# Antibody Fv edits against a ribonuclease P protein component

The target was the ribonuclease P protein component from Prevotellaceae.

Target sequence: MERTVHRLTFPKRERMVSQRQIDELFGGGHSSSLAAYPLRAVFLKKERQQGDSPVQLLISVPKKRFHHAVDRNRVKRQIREGWRSHQQVLREALPSDQQLLVALVWLSDQHLLTNEVENRVVSLIQRISEKL

Starting Fv, with the heavy chain (HC) and light chain (LC) each numbered sequentially: VH: EVQLVESGPGLVQPSQSLSITCTVSGFDLDILGIHWVRQSPGKGLEWLGVIDMVGKTYYNAAFISRLSITKDNSKSQVFFKMNSLQPNDTAVYYCDREDVVTGGLYYWGQGTLVTVSA VL: DVLMTQSPLSLPVSLGDQASISCRSSQTLLDDDDDNDLEWYLQKPGQSPKLLIYKASNRLYGVPDRFSGSGSGTDFTLKISRVEAEDLGVYYCFQSLQDRYTFGGGTKLEIK

Predicted structure:
């Protein structure tokens, strides 16, 4: 991404780890959601503070869906694959003074093929970008 | 802002059923689950069960035979029903929103006192 | 089910004292993601419980840094470095490892 248009990594600063941001995303009443079963996106556009990454992502694969960490990590990896290769669509659509918070939540107790998961992520990214 | 409000009968006769409605605002029930907890002088805090975002329920084994949790997403309401109440079921009953990241019970209602007459 | 044992049941203190509260679980709370699924709550008189610490050691935003959680597996500790009047109440530990969640019995922090 530094020397190319497309980012192929998911660096630490793009991961949503702030409890305040997570509370704002899930509890403020200002967030939007979109579904591409078995994924649901919850997202919020807000003013960007100095030092903030423009886009931050939380991936949630609940223990209720998959008891074993290996299954949860498999799904998380599939989601990250689709995200890292297409997230720049969001960066390009986002005004420079804004920040976008996104959570992708897995809703199924079933696995999908990697390309099926990636297609859902890409669809959600496209649809979010159209609302920016 | 997130709010949860429990509405219950206050007084229940022994062997009768308890119905409590949890009304939520500030979030949608199709993105987060709702837990139920009670607090009594003799037993402290007890987790009773949860209904998740897709409507699947998980119950404390001690209550599974007499507990039913349902919801109506369009009304932002969760319904708690417990059968065959006895005096030791006297408690404050809470509904709580689950948290996606912490795994804890982050938002609590004010609670509603239910007394089962002796 | 996972049994959660707190000690002491009552902890009388003077303001400014350090306080230490213990929680022990009957099973390890370390999950497959290497997180300890242990929370600490404070319930002040007349209020609902409030989350203080999640995943054993993480302070919720707005919780003063005089609160610290530690421990792993089956043994956990909440410490308050200098007790203030607003810290008084009942502290509960809570496990969220399995579908059937359980609370500890509580520790009342009160003025001596």
């Amino acid at each position: 991404m530094e020397r190319t248009v497309h980012r192929l990594t998911f660096p630490k600063r793009e991961r949503m780890v702030s409890q305040r941001q997570i509370d704002e995303l899930f509890g403020g009443g200002h967030s939007s959601s979109l579904a591409a079963y078995p994924l649901r996106a919850v997202f919020l556009k807000k003013e960007r503070q100095q030092g903030d990454s423009p886009v931050q992502l939380l991936i949630s694969v609940p223990k209720k869906r998959f008891h074993h960490a290996v299954d949860r990590n498999r799904v998380k990896r599939q989601i990250r694959e689709g995200w890292r290769s297409h997230q720049q669509v969001l960066r390009e659509a986002l005004p420079s003074d804004q920040q976008l918070l996104v959570a992708l939540v897995w809703l199924s107790d079933q696995h999908l093929l990697t390309n099926e998961v990636e297609n859902r992520v890409v669809s959600l990214i496209q649809r979010i970008s159209e609302k920016l | 802002e997130v709010q949860l409000v429990e509405s219950g009968p206050g007084l229940v006769q022994p062997s009768q059923s308890l119905s409590i409605t949890c009304t939520v605002s500030g979030f949608d029930l199709d993105i987060l689950g709702i837990h139920w907890v009670r607090q009594s002088p003799g037993k402290g805090l007890e987790w009773l069960g949860v209904i998740d975002m897709v409507g699947k329920t998980y119950y404390n084994a001690a209550f599974i035979s007499r507990l039913s949790i349902t919801k109506d997403n369009s009304k932002s309401q969760v319904f708690f029903k417990m059968n065959s109440l006895q005096p030791n079921d006297t408690a404050v009953y809470y509904c709580d929103r689950e948290d996606v990241v912490t795994g804890g019970l982050y938002y609590w209602g004010q609670g509603t006192l239910v007394t089962v007459s002796a | 089910d996972v049994l959660m044992t707190q000690s002491p049941l009552s902890l009388p203190v003077s303001l400014g004292d350090q306080a230490s509260i213990s929680c022990r679980s009957s099973q390890t709370l370390l999950d497959d993601d290497d997180d300890n699924d242990l929370e600490w709550y404070l319930q002040k008189p007349g209020q609902s419980p409030k989350l203080l610490i999640y995943k054993a050691s993480n302070r919720l935003y707005g919780v003063p840094d005089r609160f610290s959680g530690s421990g792993s597996g089956t043994d956990f500790t909440l410490k308050i470095s200098r007790v203030e009047a607003e810290d008084l109440g009942v502290y509960y530990c809570f496990q969220s490892l399995q579908d059937r969640y359980t609370f500890g019995g509580g520790t009342k922090l009160e003025i001596k």

Every structure and binding effect described here was predicted by computation, and none was measured.

## Contacts with the target's Gln19 helix and Lys64 loop

The first mutant was HC L32P/LC Y61F. HC Leu32, in CDR-H1, had packed against target Phe26, while LC Tyr61, in CDR-L2, had both leaned on and hydrogen-bonded to target Arg20. By the score, the pair was far inferior to the starting design, which remained the reference (the best design so far). No reliable pose emerged. Proline may have distorted the loop, and phenylalanine lacks tyrosine's hydrogen-bonding hydroxyl, but the two effects could not be separated.

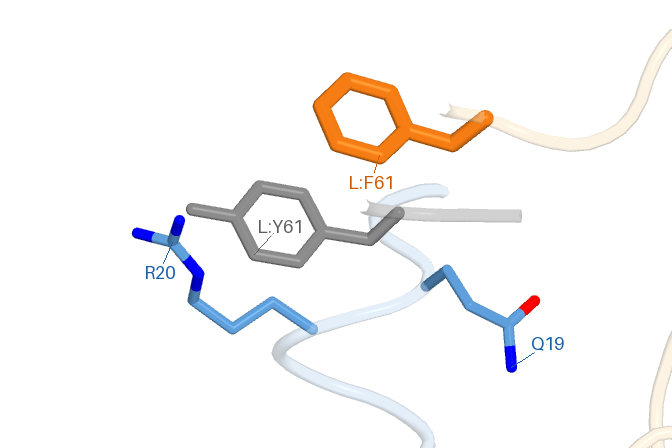
LC Y61F near target Gln19 and Arg20, with the old side chain in gray, the new one in orange and the target's residues in blue. Only one of the repeated predictions is pictured each time, with dashes for its possible hydrogen bonds; the discussion ignores those that don't recur across predictions.

LC L60G removed a CDR-L2 side chain that had rested against target Gln19, a helix residue. This mutant was inferior by the score. Gly60 made no lasting contact with the target, and HC Asp99 no longer lay close to target Asp23. Any relief from separating those like charges was probably outweighed by the lost packing and a more flexible loop.

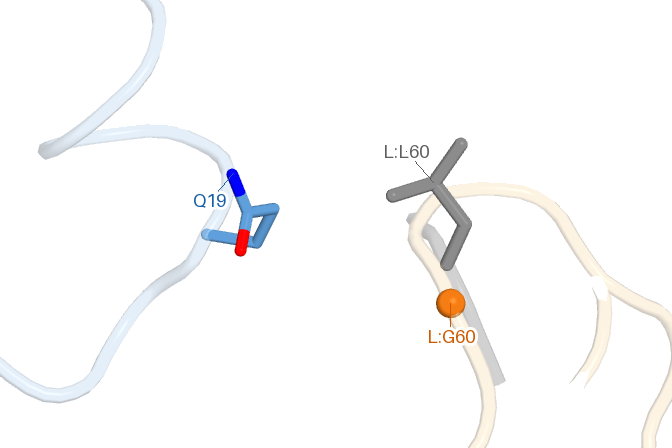
LC L60G beside target Gln19.

HC Y58F took the hydroxyl off a CDR-H2 ring that had packed against target Lys64. The score placed it below the reference. Phe58 still packed against the same lysine, so the contacts did not explain the drop.

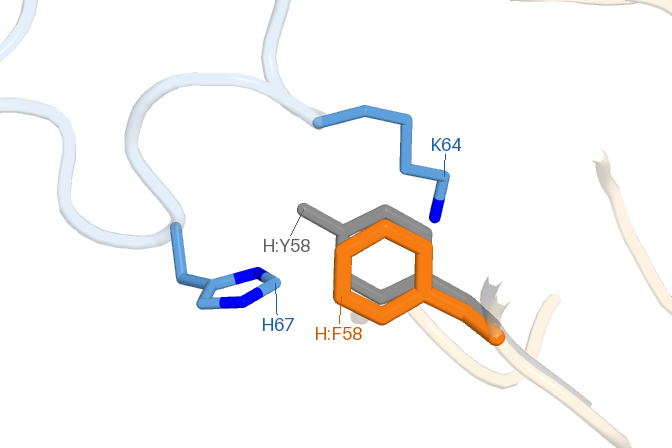
HC Y58F with target Lys64 and His67, the old binder superimposed on the new pose.

In LC D32T/Y101R, the CDR-L1 residue Asp32 had touched target Ala69 and hydrogen-bonded to its backbone, whereas Tyr101 in CDR-L3 had no regular target contact. The mutant proved far inferior by the score, and it could not be placed on the target with confidence. Removing an acid and adding a base may both have been unfavorable near a surface rich in lysine and arginine, although neither edit was tested alone.

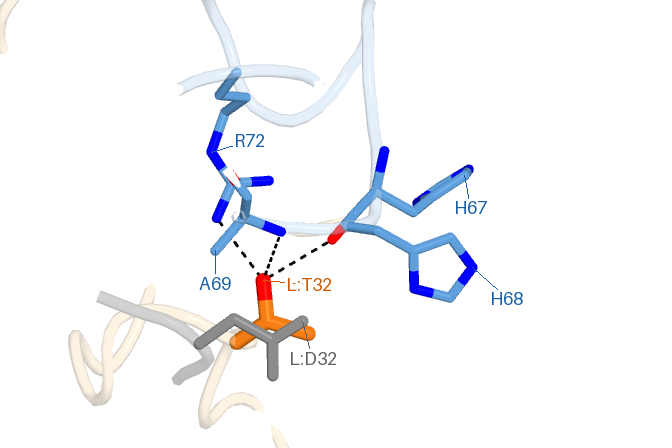
LC D32T with target His67, His68, Ala69 and Arg72.

## CDR-H3 and the light-chain loops

HC V100I added one carbon to a CDR-H3 residue that had packed against target Phe26. It was superior by the score and became the reference. Ile100 kept that contact and also reached target Ser60 on a strand. Elsewhere, HC Val2 gained a backbone hydrogen bond with target Gly27, and HC Glu98 lost its salt bridge to target Lys64. Isoleucine probably filled the largely hydrophobic space between helix and sheet more completely while keeping valine's branched shape.

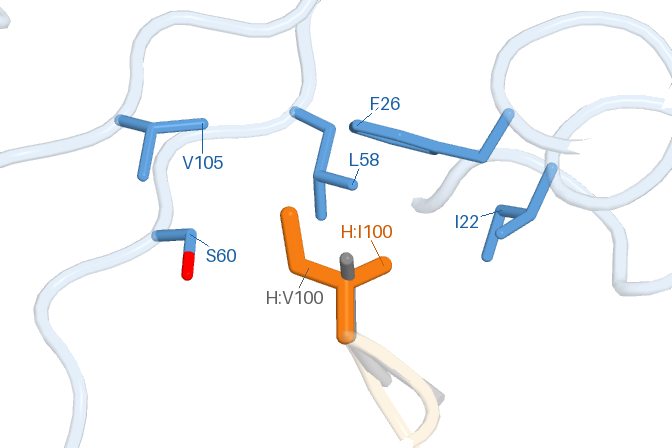
HC V100I among target Ile22, Phe26, Leu58, Ser60 and Val105.

LC D99T replaced a CDR-L3 aspartate that had hydrogen-bonded to target His67. The result was inferior to the new reference by the score. Thr99 only grazed target Lys64, and HC Val2 and HC Arg97 lost hydrogen bonds to the target's backbone. Salt bridges formed from HC Glu98 to target Lys64 and from LC Asp33 to target Lys76, but apparently did not compensate. A carboxylate likely suited this basic loop better than a neutral hydroxyl did.

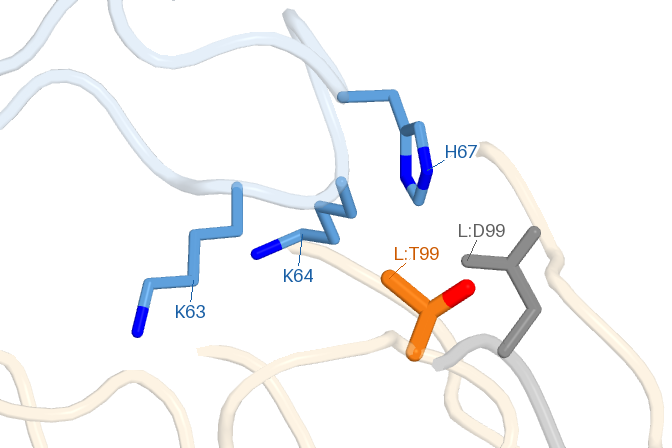
LC D99T with target Lys63, Lys64 and His67.

LC Y54T/Y61S shortened two tyrosines near target Gln19. The framework residue Tyr54 had just brushed it, and Tyr61 had packed against it. This mutant, too, was inferior by the score. Neither small residue held a contact, HC Val2 lost its hold on target Gly27, and LC Lys55 came close to the like-charged target Lys63. Losing the rings may have let the Fv shift, though the share of each edit was unknown.

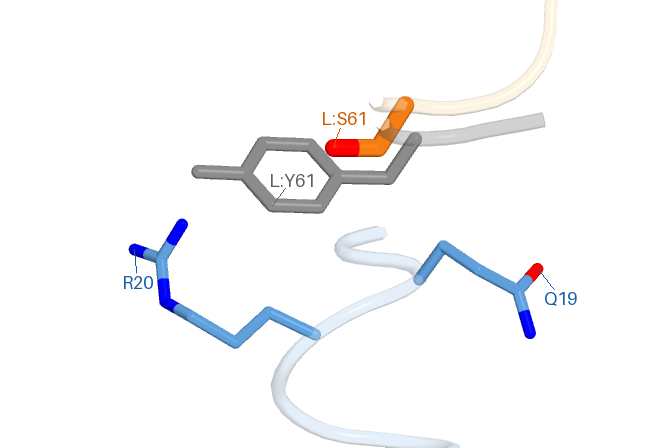
LC Y61S near target Gln19 and Arg20.

## CDR-H1 and the surroundings of target Phe26

HC I31Q changed a CDR-H1 residue that had packed against target Phe26, Arg40 and Val42. On the score it was far inferior, and the prediction gave no trustworthy pose. A flexible polar amide was probably a poor replacement for a compact, branched side chain on this mostly nonpolar patch.

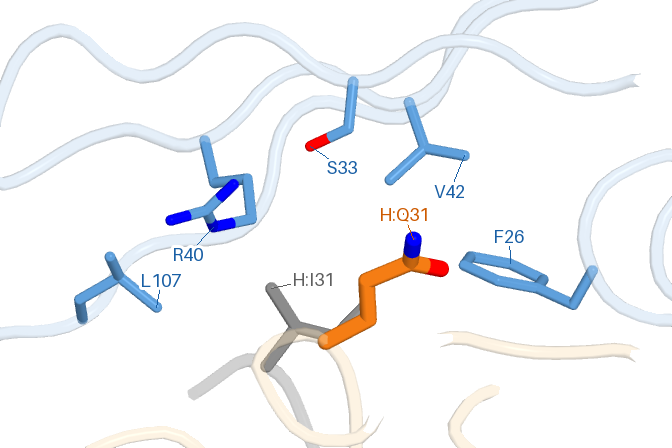
HC I31Q with target Phe26, Ser33, Arg40, Val42 and Leu107.

Next came HC G26S/LC L60F. In the reference, HC Gly26 had made only light contact with target Phe26, as had LC Leu60 with target Gln19. The score rated the pair superior, and both edits were carried forward. HC Ser26 packed against target Gly27, and LC Phe60 against target Gln19. That glutamine also gained a hydrogen bond from HC Asp99 and packing from HC Tyr106, while HC Ile100 reached target Val105. The larger side chains may have seated the Fv more snugly along the helix, but the gain could not be assigned to either one.

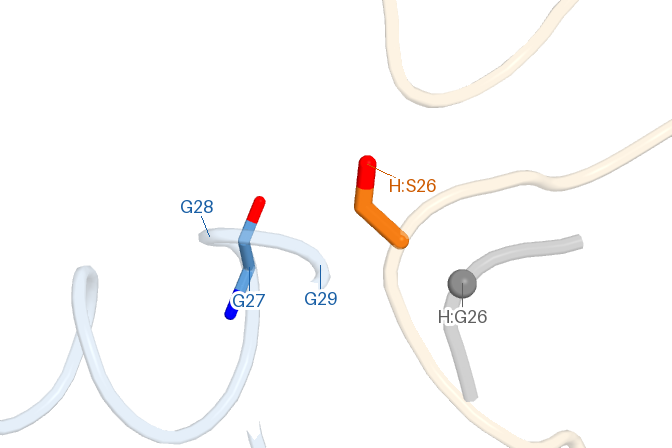
HC G26S beside target Gly27, Gly28 and Gly29.

HC S26G/LC D33L restored the glycine where serine had packed against target Gly27, and replaced a CDR-L1 aspartate that had formed a salt bridge with target Arg72. The combination was far inferior by the score. HC Gly26 merely skimmed target residues 26 to 28, and LC Leu33 scarcely reached target Lys76. LC Asp31 also lost its salt bridge to target Lys63, although HC Glu98 regained one to target Lys64. Weaker charge pairing by CDR-L1 was a plausible cause, but the simultaneous loss of the serine left that unproven.

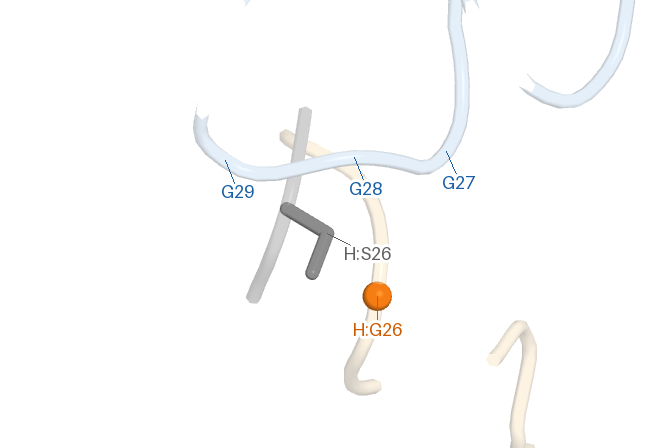
HC S26G beside target Gly27, Gly28 and Gly29.

HC D99Y replaced a CDR-H3 aspartate that had hydrogen-bonded to target Gln19 while sitting near the like-charged target Asp23. This mutant was superior by the score and took over as the reference. Tyr99 itself made only slight contact with target Gln19. HC Ser26 gained a backbone hydrogen bond with target Gly29, and HC Asp30 traded its salt bridge with target Arg40 for packing and a backbone hydrogen bond. HC Ile31 lost contact with that arginine, and HC Arg97 lost its bond to the target Phe26 backbone. Since the ring touched so little, the benefit more likely came from removing charge repulsion, perhaps helped by these rearrangements.

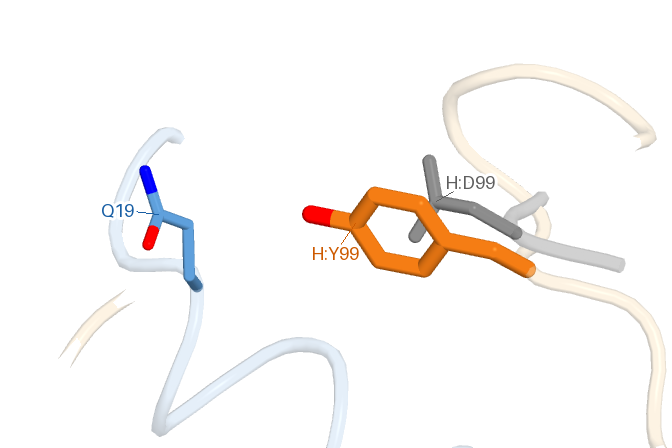
HC D99Y beside target Gln19.

HC I31T returned to the isoleucine that now packed against target Phe26 and Val42. It was about level with the reference by the score and was not kept. Thr31 held on to target Val42 but no longer packed against target Phe26. Threonine is polar but, like isoleucine, branches at the beta carbon, so compact shape may have mattered more here than strict hydrophobicity.

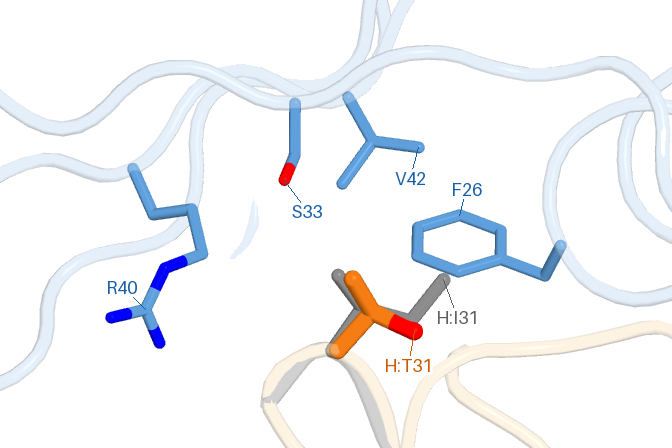
HC I31T with target Phe26, Ser33, Arg40 and Val42.

## The heavy chain along the target's sheet and helix

HC V54F enlarged a CDR-H2 residue that had packed against target Leu107. By the score, it was far inferior to the reference. Phe54 touched target Tyr37 and Arg65 as well as Leu107, and HC Gly103 and LC Tyr101 gained hydrogen bonds to target Lys64, while LC Asp99 lost its bond to target His67. These contacts did not account for so large a drop. The ring may have crowded the site and displaced the neighboring loops.

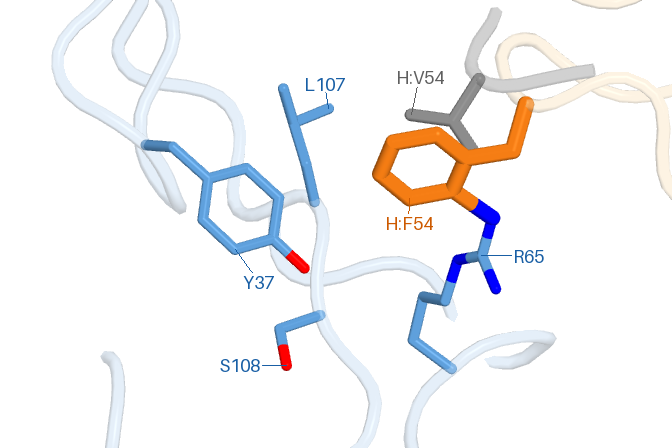
HC V54F with target Tyr37, Arg65, Leu107 and Ser108.

HC I31R put a long, charged side chain in place of the isoleucine lying against target Phe26 and Val42. The score judged it inferior. Arg31 kept both contacts and added hydrogen bonds to target Ser31, including its backbone. However, HC Asp30 stopped packing against target Arg40, and LC Asp99 lost its bond to target His67. The positive charge may have been unwelcome near target Arg40. Taken with glutamine and threonine, this suggested that the site preferred short, branched residues to long, polar ones.

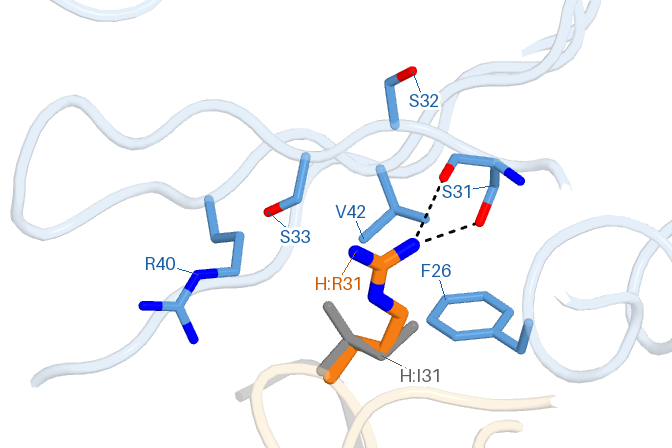
HC I31R with target Phe26, Ser31, Ser32, Ser33, Arg40 and Val42.

HC R97L replaced a CDR-H3 arginine that had formed a salt bridge with target Asp23. The mutant was neither superior nor inferior by the score to any clear degree, so the reference stayed. Leu97 made only a glancing contact with target Phe26. HC Glu1 and HC Val2 gained backbone hydrogen bonds with target Gly28 and Gly27, and HC Ile31 reached target Ser33, while HC Ser26 and LC Tyr61 lost hydrogen bonds. The gains and losses may have roughly canceled.

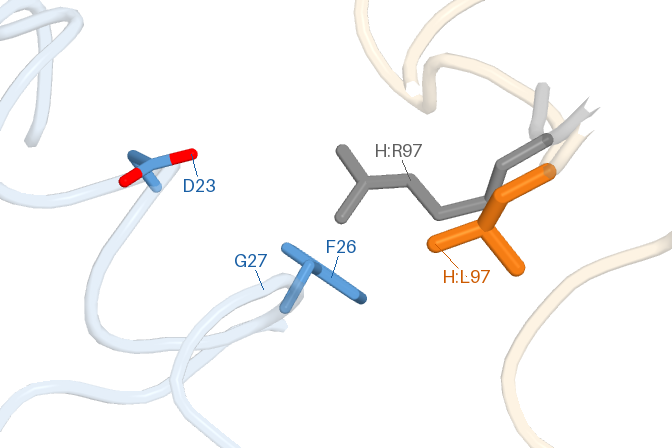
HC R97L with target Asp23, Phe26 and Gly27.

## The interface as a whole

The best design carried HC G26S/D99Y/V100I and LC L60F. It was far superior to the starting Fv by the score, and its interface was predicted with confidence.

Final sequence: VH: EVQLVESGPGLVQPSQSLSITCTVSSFDLDILGIHWVRQSPGKGLEWLGVIDMVGKTYYNAAFISRLSITKDNSKSQVFFKMNSLQPNDTAVYYCDREYIVTGGLYYWGQGTLVTVSA VL: DVLMTQSPLSLPVSLGDQASISCRSSQTLLDDDDDNDLEWYLQKPGQSPKLLIYKASNRFYGVPDRFSGSGSGTDFTLKISRVEAEDLGVYYCFQSLQDRYTFGGGTKLEIK

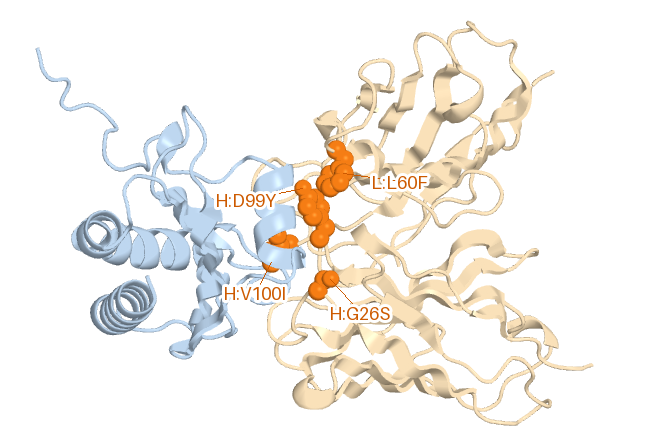
The final complex, with the target in pale blue, the binder in pale orange and the side chains that differ from the start as orange spheres.

The predictions favored compact, mostly nonpolar side chains on the patch formed by target Ile22, Phe26, Val42, Val105 and Leu107. HC Ile31, Leu32, Met53, Val54, Ile100 and Val101 covered it. Isoleucine was preferred to valine at HC 100, and threonine was tolerated at HC 31.

Around target Gln19, Arg20 and Asp23, the favored design had aromatic rings at LC 54, 60 and 61 and at HC 106, with a neutral residue at HC 99. HC Ser26 met the adjoining glycine-rich loop through its backbone. The HC Arg97 salt bridge appeared replaceable.

The target's basic face was best matched by acids: LC Asp31 and Asp37 at target Lys63, HC Glu98 at target Lys64, HC Asp52 at target Arg65 and LC Asp33 at target Arg72. LC Asp32 and Asp99 added hydrogen bonds along target residues 67 to 69, and tyrosine was preferred to phenylalanine at HC 58.

The predictions argued against an acid beside target Asp23, long polar side chains at HC 31, a bulky ring at HC 54, and trimming the light-chain residues that covered target Gln19. They also discouraged removing the light-chain aspartates, though only LC Asp99 was tested alone. Extra contacts did not by themselves improve predicted binding.